The starting design is a 91-residue minibinder set against an alpha-L-fucosidase from Streptomyces, or possibly a single domain of that enzyme.

Target sequence: MALESPQPVTFDRIVLQEDITRGQRVESFAVDVWDRTTRKTAVRAGTIGYKRIEYLSAPVTSSKVRLRVLGARANPHMAKLGLSKAS

Starting design: MIFFGIYKEGDKAIVEVLYQDKNGKWQDKVFTYDAKKFKKVLKKLLKKAYKIVKKDKNYILIINPHKTKKGLQVNIALYRKKDYYKIYSNQ

Predicted starting complex, target first:
Amino acid sequence: MALESPQPVTFDRIVLQEDITRGQRVESFAVDVWDRTTRKTAVRAGTIGYKRIEYLSAPVTSSKVRLRVLGARANPHMAKLGLSKAS
Amino acid sequence: MIFFGIYKEGDKAIVEVLYQDKNGKWQDKVFTYDAKKFKKVLKKLLKKAYKIVKKDKNYILIINPHKTKKGLQVNIALYRKKDYYKIYSNQ
């Protein structure tokens, strides 16, 4: 699952939600961000479930963000991959 | 199915509740508390979840604590056994 924007977006948190009507299935995930052509993995973590908010150590400016499901109990169904910034 | 999520945002503790009513329709409720009450509200949610499982053996309780730079987030899920086995047995 990937997000692309025509202009770079600055964010300091990543919001993830599974479609819990289909159950909690994700057991391990990573989130990649692109700095121009350079890809970096910004998050590696375990379960998601209803909602997980991952806070970055510093703000990231990127036009491309990708969720990778590294392990799951069954085929995952994501409800949200969101980017936000505190004021 | 019944889901509780609790996390902090600024000076607030946010609780999100999703459940299916007796007509099968999804309800989504949000409750806001002072961030100072986070631990108290979390304990209350856990007590409620354990009481439900104690009363009704057809529920399975899953608790996912997520440690973050801004504090603890907890997801609490109560699945009926039928739903749990259906979701996870299709391998």

The binder presents several strands to the target. Its Tyr7, Glu16 and Leu18 gather around target Tyr50, Lys51 and Ile53, while its His66, Gln73 and Asn75 form hydrogen bonds to the target backbone between Thr47 and Ile53. On one side, the binder loop from Thr68 to Lys70 rests on target Tyr55. On the other, binder Tyr79 and the helix carrying Ile87 and Tyr88 meet the target loop around Arg22 to Gln24.

All structures and binding effects here are computed rather than measured, and may be mistaken. Every substitution is in the binder, and each variant is built from, and compared with, the best design so far.

## Variant 1: Y79K and Q91Y

With Y79K and Q91Y together, predicted affinity falls. In the starting design, Tyr79 on the fifth strand lies against target Gly23, and the terminal Gln91 touches target Ala74. The variant cannot be placed reliably on the target, so its contacts are unknown. Losing a flat ring over a glycine could matter, but the two substitutions cannot be separated.

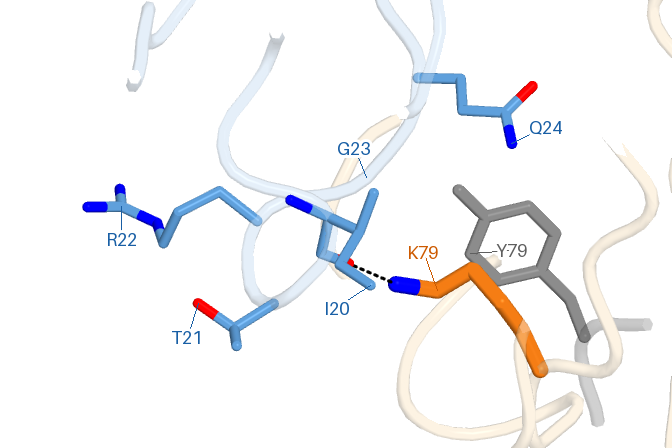
Y79K near target Ile20 to Gln24, with the old side chain gray, the new one orange and target residues blue. Dashes in these pictures mark polar contacts in a single prediction; the text counts only contacts that most of the models share.

## Variant 2: Q73Y

Q73Y underperforms in silico. Gln73, also on the fifth strand, both leans on target Ile53 and hydrogen-bonds to its backbone. No dependable binding arrangement emerges with tyrosine. A plausible reason is that the rigid ring cannot put a polar group where the glutamine amide sits. The starting design is kept.

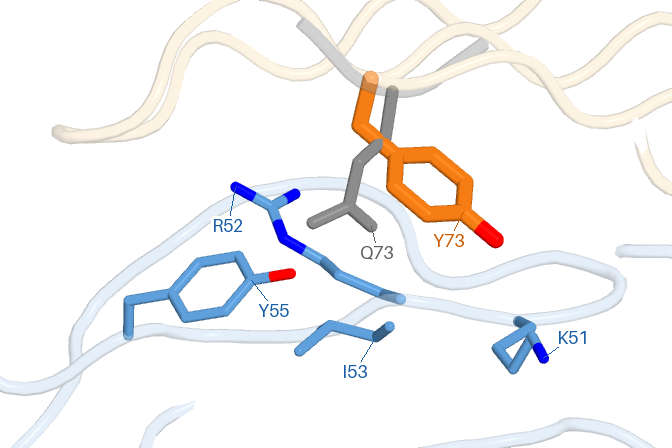
Q73Y beside target Lys51, Arg52, Ile53 and Tyr55.

## Variant 3: G5V

Predicted binding is much stronger with G5V. Gly5, on the first strand, has no lasting contact with the target, whereas valine nestles against target Tyr50 and Lys51. Binder Glu16 gives up its hydrogen bond to Tyr50 and settles against Lys51. Valine probably fills an empty space with nonpolar surface, and its branched shape also suits a strand. G5V is carried forward.

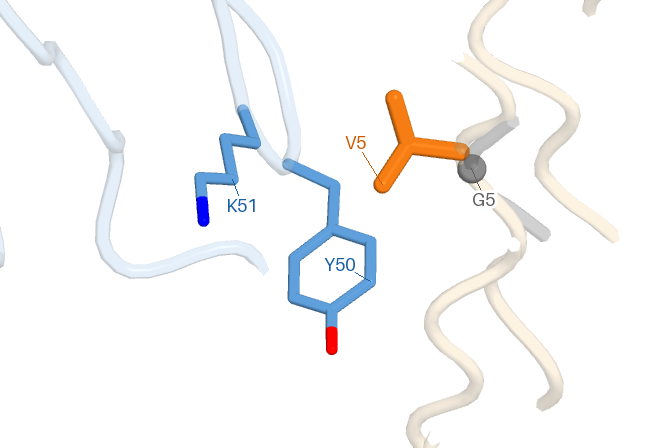
G5V next to target Tyr50 and Lys51.

## Variant 4: L18E

L18E leaves predicted affinity about where it was. Leu18 on the second strand touches target Tyr50, and glutamate keeps that contact while also reaching target Ile20. Binder Trp26 picks up Ile20 too, but binder Tyr7 loses its hold on target Lys51. The gains and losses may cancel, and leucine stays.

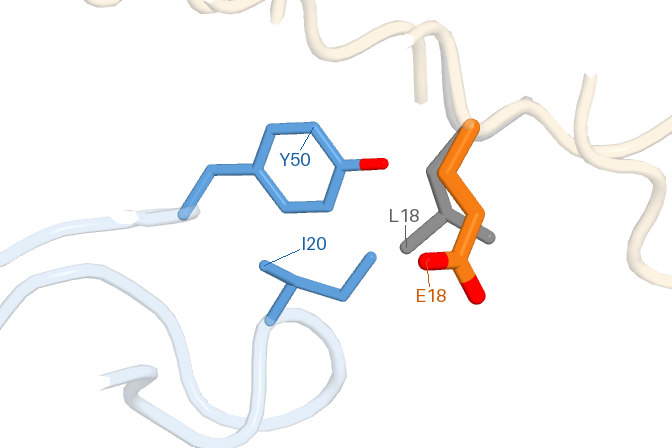
L18E alongside target Ile20 and Tyr50.

## Variant 5: Q73G and I87Y

Combining Q73G with I87Y is predicted to destabilize the complex greatly. Glycine removes the side chain that bonds to the backbone of target Ile53. Tyrosine adds bulk to the second helix, where Ile87 sits against target Arg22 and Gly23. The variant has no trustworthy placement on the target, and either substitution could be responsible.

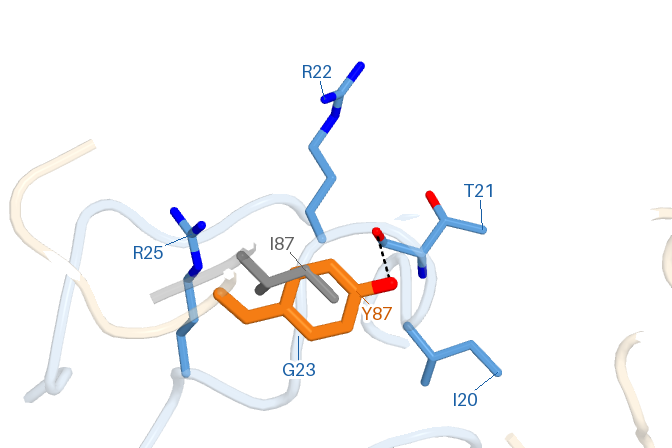
I87Y facing target Ile20 to Gly23 and Arg25.

## Variant 6: I87A

Predicted affinity rises with I87A. Alanine gives up the contact with target Gly23 but still touches Arg22 and keeps the backbone hydrogen bond to Arg25. Neighbouring binder Tyr88 now reaches Gly23, suggesting that a smaller side chain lets the helix seat better. This comes even though binder Tyr7 leaves target Lys51 and binder Glu16 leaves target Tyr50. I87A joins G5V in the best design so far.

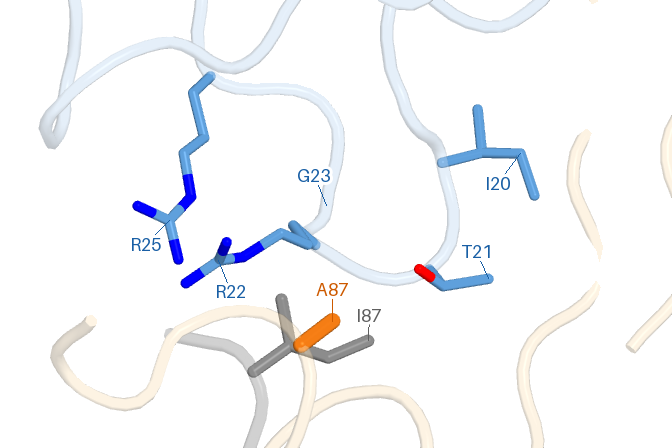
I87A facing target Ile20 to Gly23 and Arg25.

## Variant 7: K8R and A87G

K8R with A87G makes little difference to predicted binding. On the first strand, Lys8 only grazes target Tyr55, while Arg8 gains a backbone hydrogen bond to it. Gly87 keeps its bond to target Arg25 but no longer touches Arg22. Binder Tyr88 trades target Gly23 and Gln24 for a hydrogen bond to Arg73, and binder Tyr79 takes over those two residues. The effects may offset each other, and neither substitution is kept.

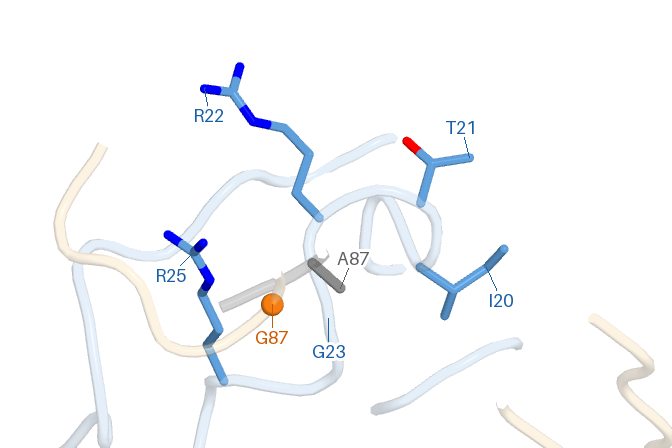
A87G near target Ile20 to Gly23 and Arg25.

## Variant 8: Y88F

Y88F performs about as well in silico as the best design so far. Removing the hydroxyl costs the hydrogen bond and side-chain contact with target Gln24, but the ring still lies against target Gly23, Arg25 and Arg73. Binder Gln91 also gains a backbone hydrogen bond to target Arg22. The hydroxyl appears dispensable here, though tyrosine is retained.

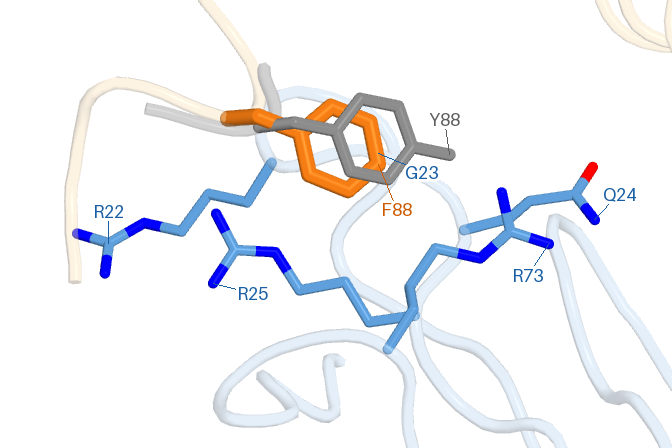
Y88F among target Arg22 to Arg25 and Arg73.

## Variant 9: Y7K

Y7K sends predicted affinity sharply down. Tyr7 on the first strand covers target Ile53, and with lysine the complex cannot be modelled with confidence. A flexible, charged chain is probably a poor cover for isoleucine, and it may also be repelled by nearby target Lys51.

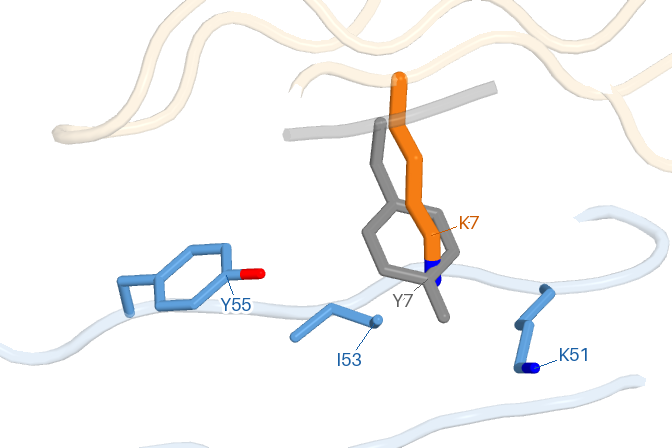
Y7K near target Lys51, Ile53 and Tyr55.

## Variant 10: T68D and Y88F

Predicted binding is far weaker when T68D accompanies Y88F. Thr68 rests on target Tyr55, but aspartate loses that contact and brings a negative charge close to target Glu54. Binder Lys69 also leaves Tyr55, although binder Lys70 gains a hydrogen bond to the backbone of target Leu56. Phe88 still touches target Gly23, Gln24 and Arg73. Since Y88F alone is roughly neutral, T68D is the likely cause, perhaps through charge repulsion.

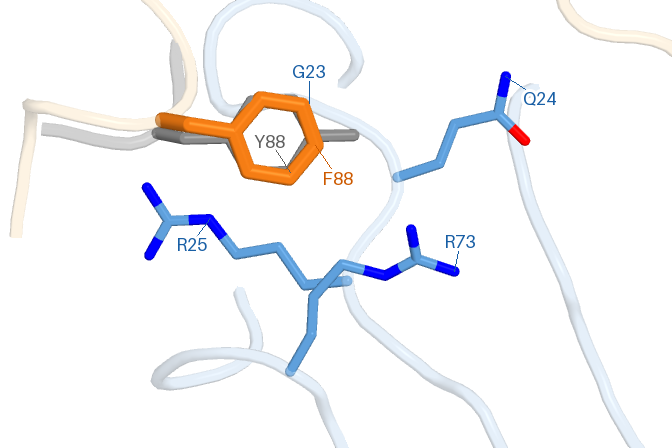
Y88F beside target Gly23, Gln24, Arg25 and Arg73.

## Variant 11: Q91I

Q91I is predicted to destabilize the complex. At the end of the chain, Gln91 brushes target Arg22, Arg25, Asn75 and His77, whereas isoleucine finds no consistent partner. This polar patch may prefer an amide to a hydrocarbon, although such light contacts give only a partial explanation.

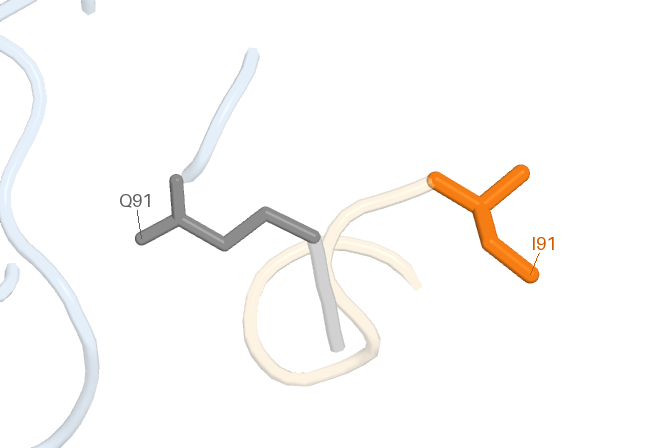
Q91I, with the old binder laid onto the new pose and no target residue close enough to be drawn.

## Variant 12: Y79R

Y79R lowers predicted affinity. Tyr79 now hydrogen-bonds to the backbone of target Ile20. Arginine preserves that bond and also touches target Gly23, while binder Tyr88 loses its contact there. Added positive charge may be unwelcome beside a target loop holding Arg22 and Arg25, which would also fit the earlier variant containing Y79K.

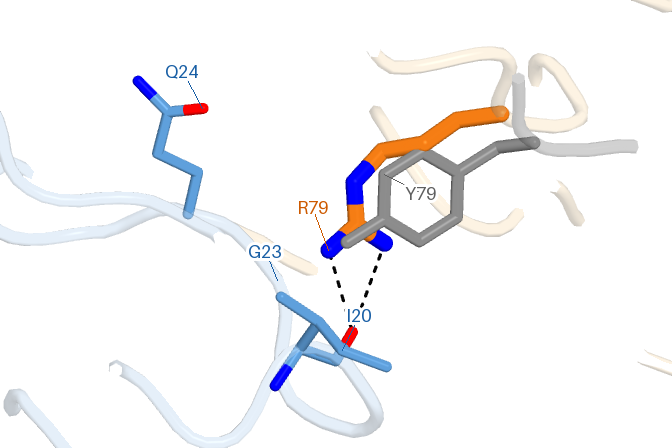
Y79R near target Ile20, Gly23 and Gln24.

## Variant 13: Q73N

Binding is predicted to be weaker with Q73N. Asparagine has the same amide as glutamine on a chain one carbon shorter. It loses the hydrogen bond to the backbone of target Ile53 and only skims Ile53 and Tyr55. Binder Trp26 and Lys69 also slip off target Thr21 and Tyr55, respectively. Taken with the tyrosine and glycine variants, this suggests that the position needs both the amide and the reach.

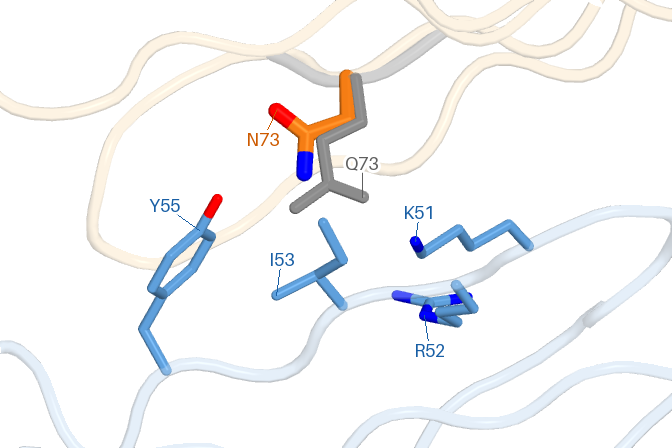
Q73N beside target Lys51, Arg52, Ile53 and Tyr55.

## Variant 14: V5Q

V5Q underperforms in silico by a wide margin. Like valine, glutamine touches target Tyr50 and Lys51, and it adds a hydrogen bond to the Lys51 backbone. Its neighbours rearrange, however: binder Asn75 shifts a hydrogen bond from the backbone of target Tyr50 to that of Ile48, and binder Glu16 trades close contact with Lys51 for a bond to Tyr50. The space seems to suit a compact nonpolar group better than either a long polar one or none.

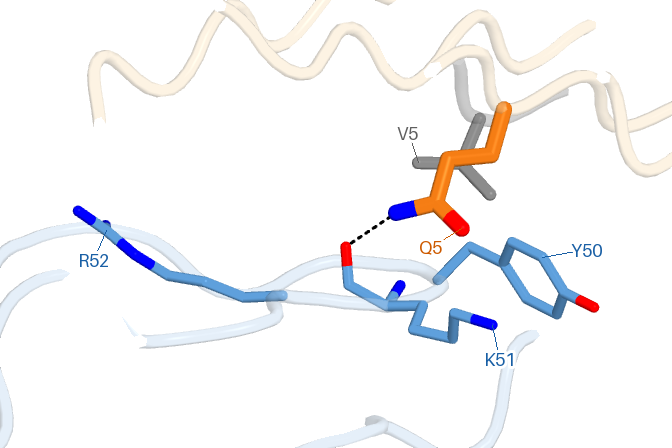
V5Q next to target Tyr50, Lys51 and Arg52.

## Variant 15: F3L and K70M

Predicted affinity falls steeply for F3L paired with K70M. On the first strand, Leu3 touches target Ile20 and Tyr50 just as Phe3 does, and in the loop Met70 rests on target Tyr55 just as Lys70 does. Elsewhere, binder Trp26 and Lys69 lose their contacts with target Thr21 and Tyr55, while binder Met1 and His66 gain others. These shifts do not clearly explain so large a drop, and neither substitution is tested alone.

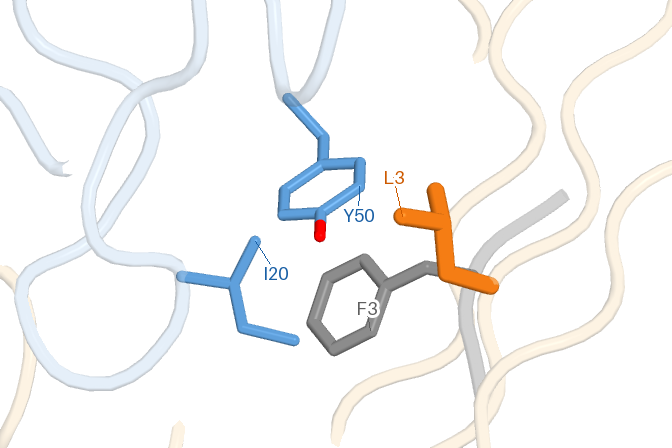
F3L alongside target Ile20 and Tyr50.

## Variant 16: L18F

L18F weakens predicted binding. In the best design so far, Leu18 spans target Ile20 and Tyr50. Phenylalanine touches the same pair, so the contacts do not account for the result. The broad, rigid ring may simply fit less comfortably between them.

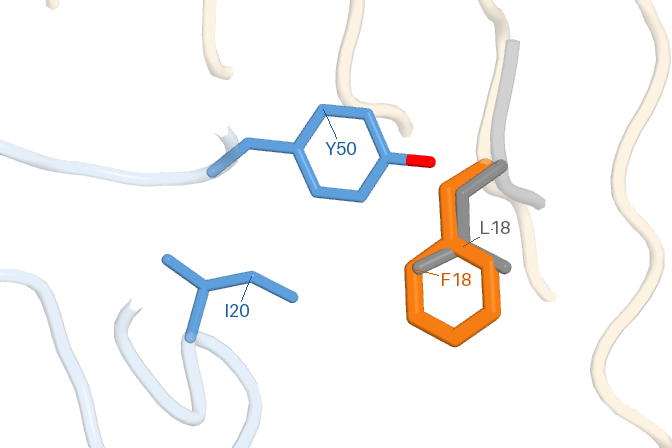
L18F between target Ile20 and Tyr50.

## Variant 17: L18V

With L18V, the complex is predicted to be less stable. The shorter valine keeps target Tyr50 but no longer reaches Ile20. Glutamate, which reaches both, is tolerated in an earlier design, while phenylalanine fares worse than leucine. Length and shape therefore seem to matter more here than hydrophobicity alone.

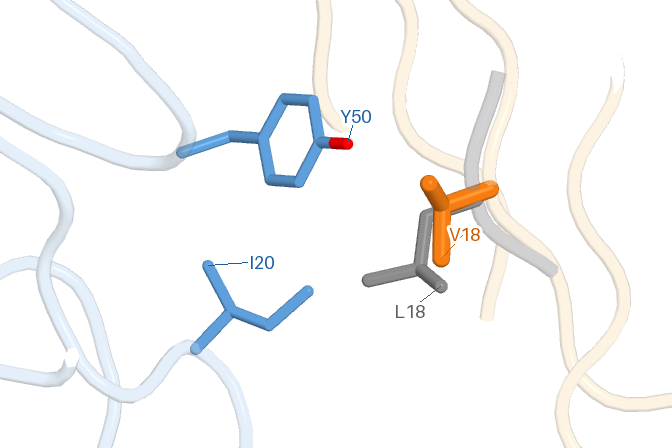
L18V near target Ile20 and Tyr50.

## Variant 18: N64I

N64I underperforms the best design so far in silico. Asn64 on the fourth strand hydrogen-bonds to target Gln24, whereas isoleucine can only press against it. Binder His66 gains contact with target Thr47, but this apparently does not make up for leaving the target's amide without its polar partner.

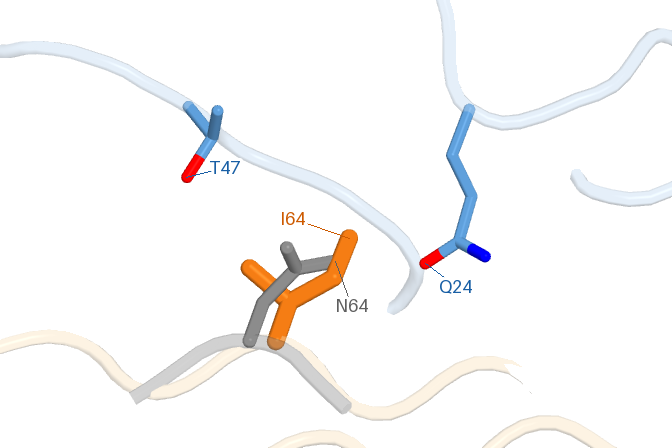
N64I near target Gln24 and Thr47.

## Variant 19: F4L and N90K

F4L together with N90K is predicted to stabilize the complex. Position 4 on the first strand makes only glancing contact with target Tyr50, whichever residue it holds. Near the chain's end, Asn90 has no persistent partner, while Lys90 forms a backbone hydrogen bond to target Arg25. That bond may help secure the binder's tail, but neither substitution can be credited separately. Both are kept.

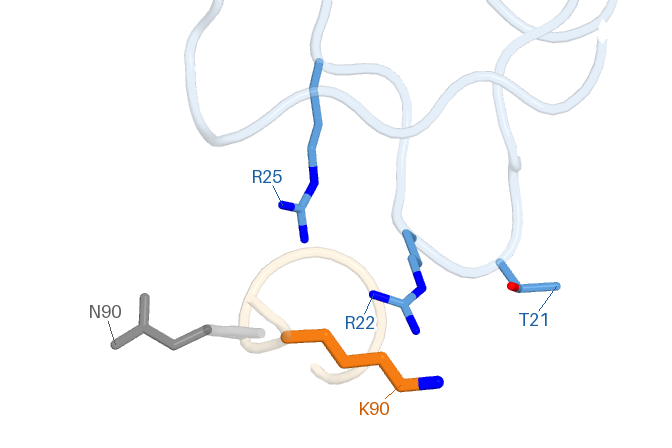
N90K near target Thr21, Arg22 and Arg25.

## The final design

The best design overall carries F4L, G5V, I87A and N90K. Its predicted binding is much stronger than that of the starting design, and its interface is modelled with confidence.

Final design: MIFLVIYKEGDKAIVEVLYQDKNGKWQDKVFTYDAKKFKKVLKKLLKKAYKIVKKDKNYILIINPHKTKKGLQVNIALYRKKDYYKAYSKQ

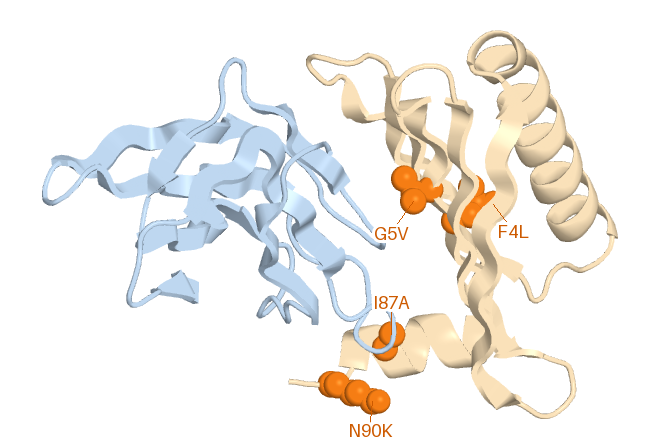
The final complex, with the target pale blue, the binder pale orange and the side chains that differ from the start as orange spheres.

## What this target wants

The predictions favor close nonpolar cover over target Tyr50, Lys51 and Ile53. On the binder, that means a compact valine at position 5, the tyrosine ring at 7, and a side chain of leucine's reach at 18 to span target Ile20 and Tyr50. They also favor well-placed polar groups, with Gln73 reaching the backbone of target Ile53 and Asn64 available to target Gln24. Binder Glu16, His66 and Asn75 keep polar contacts in the final model, though no variant tests them.

Against the target loop from Ile20 to Arg25, the models prefer tyrosine at binder position 79, a small alanine at 87, and glutamine over isoleucine at 91. Either tyrosine or phenylalanine serves at 88. Leu4 and Lys90 are supported only as a pair.

The predictions argue against positive charge at binder positions 7 and 79, and probably against negative charge at 68, beside target Glu54. They also disfavor a long polar side chain at 5, a shorter or bulkier one at 18 or 73, and nonpolar replacements at 64 and 91.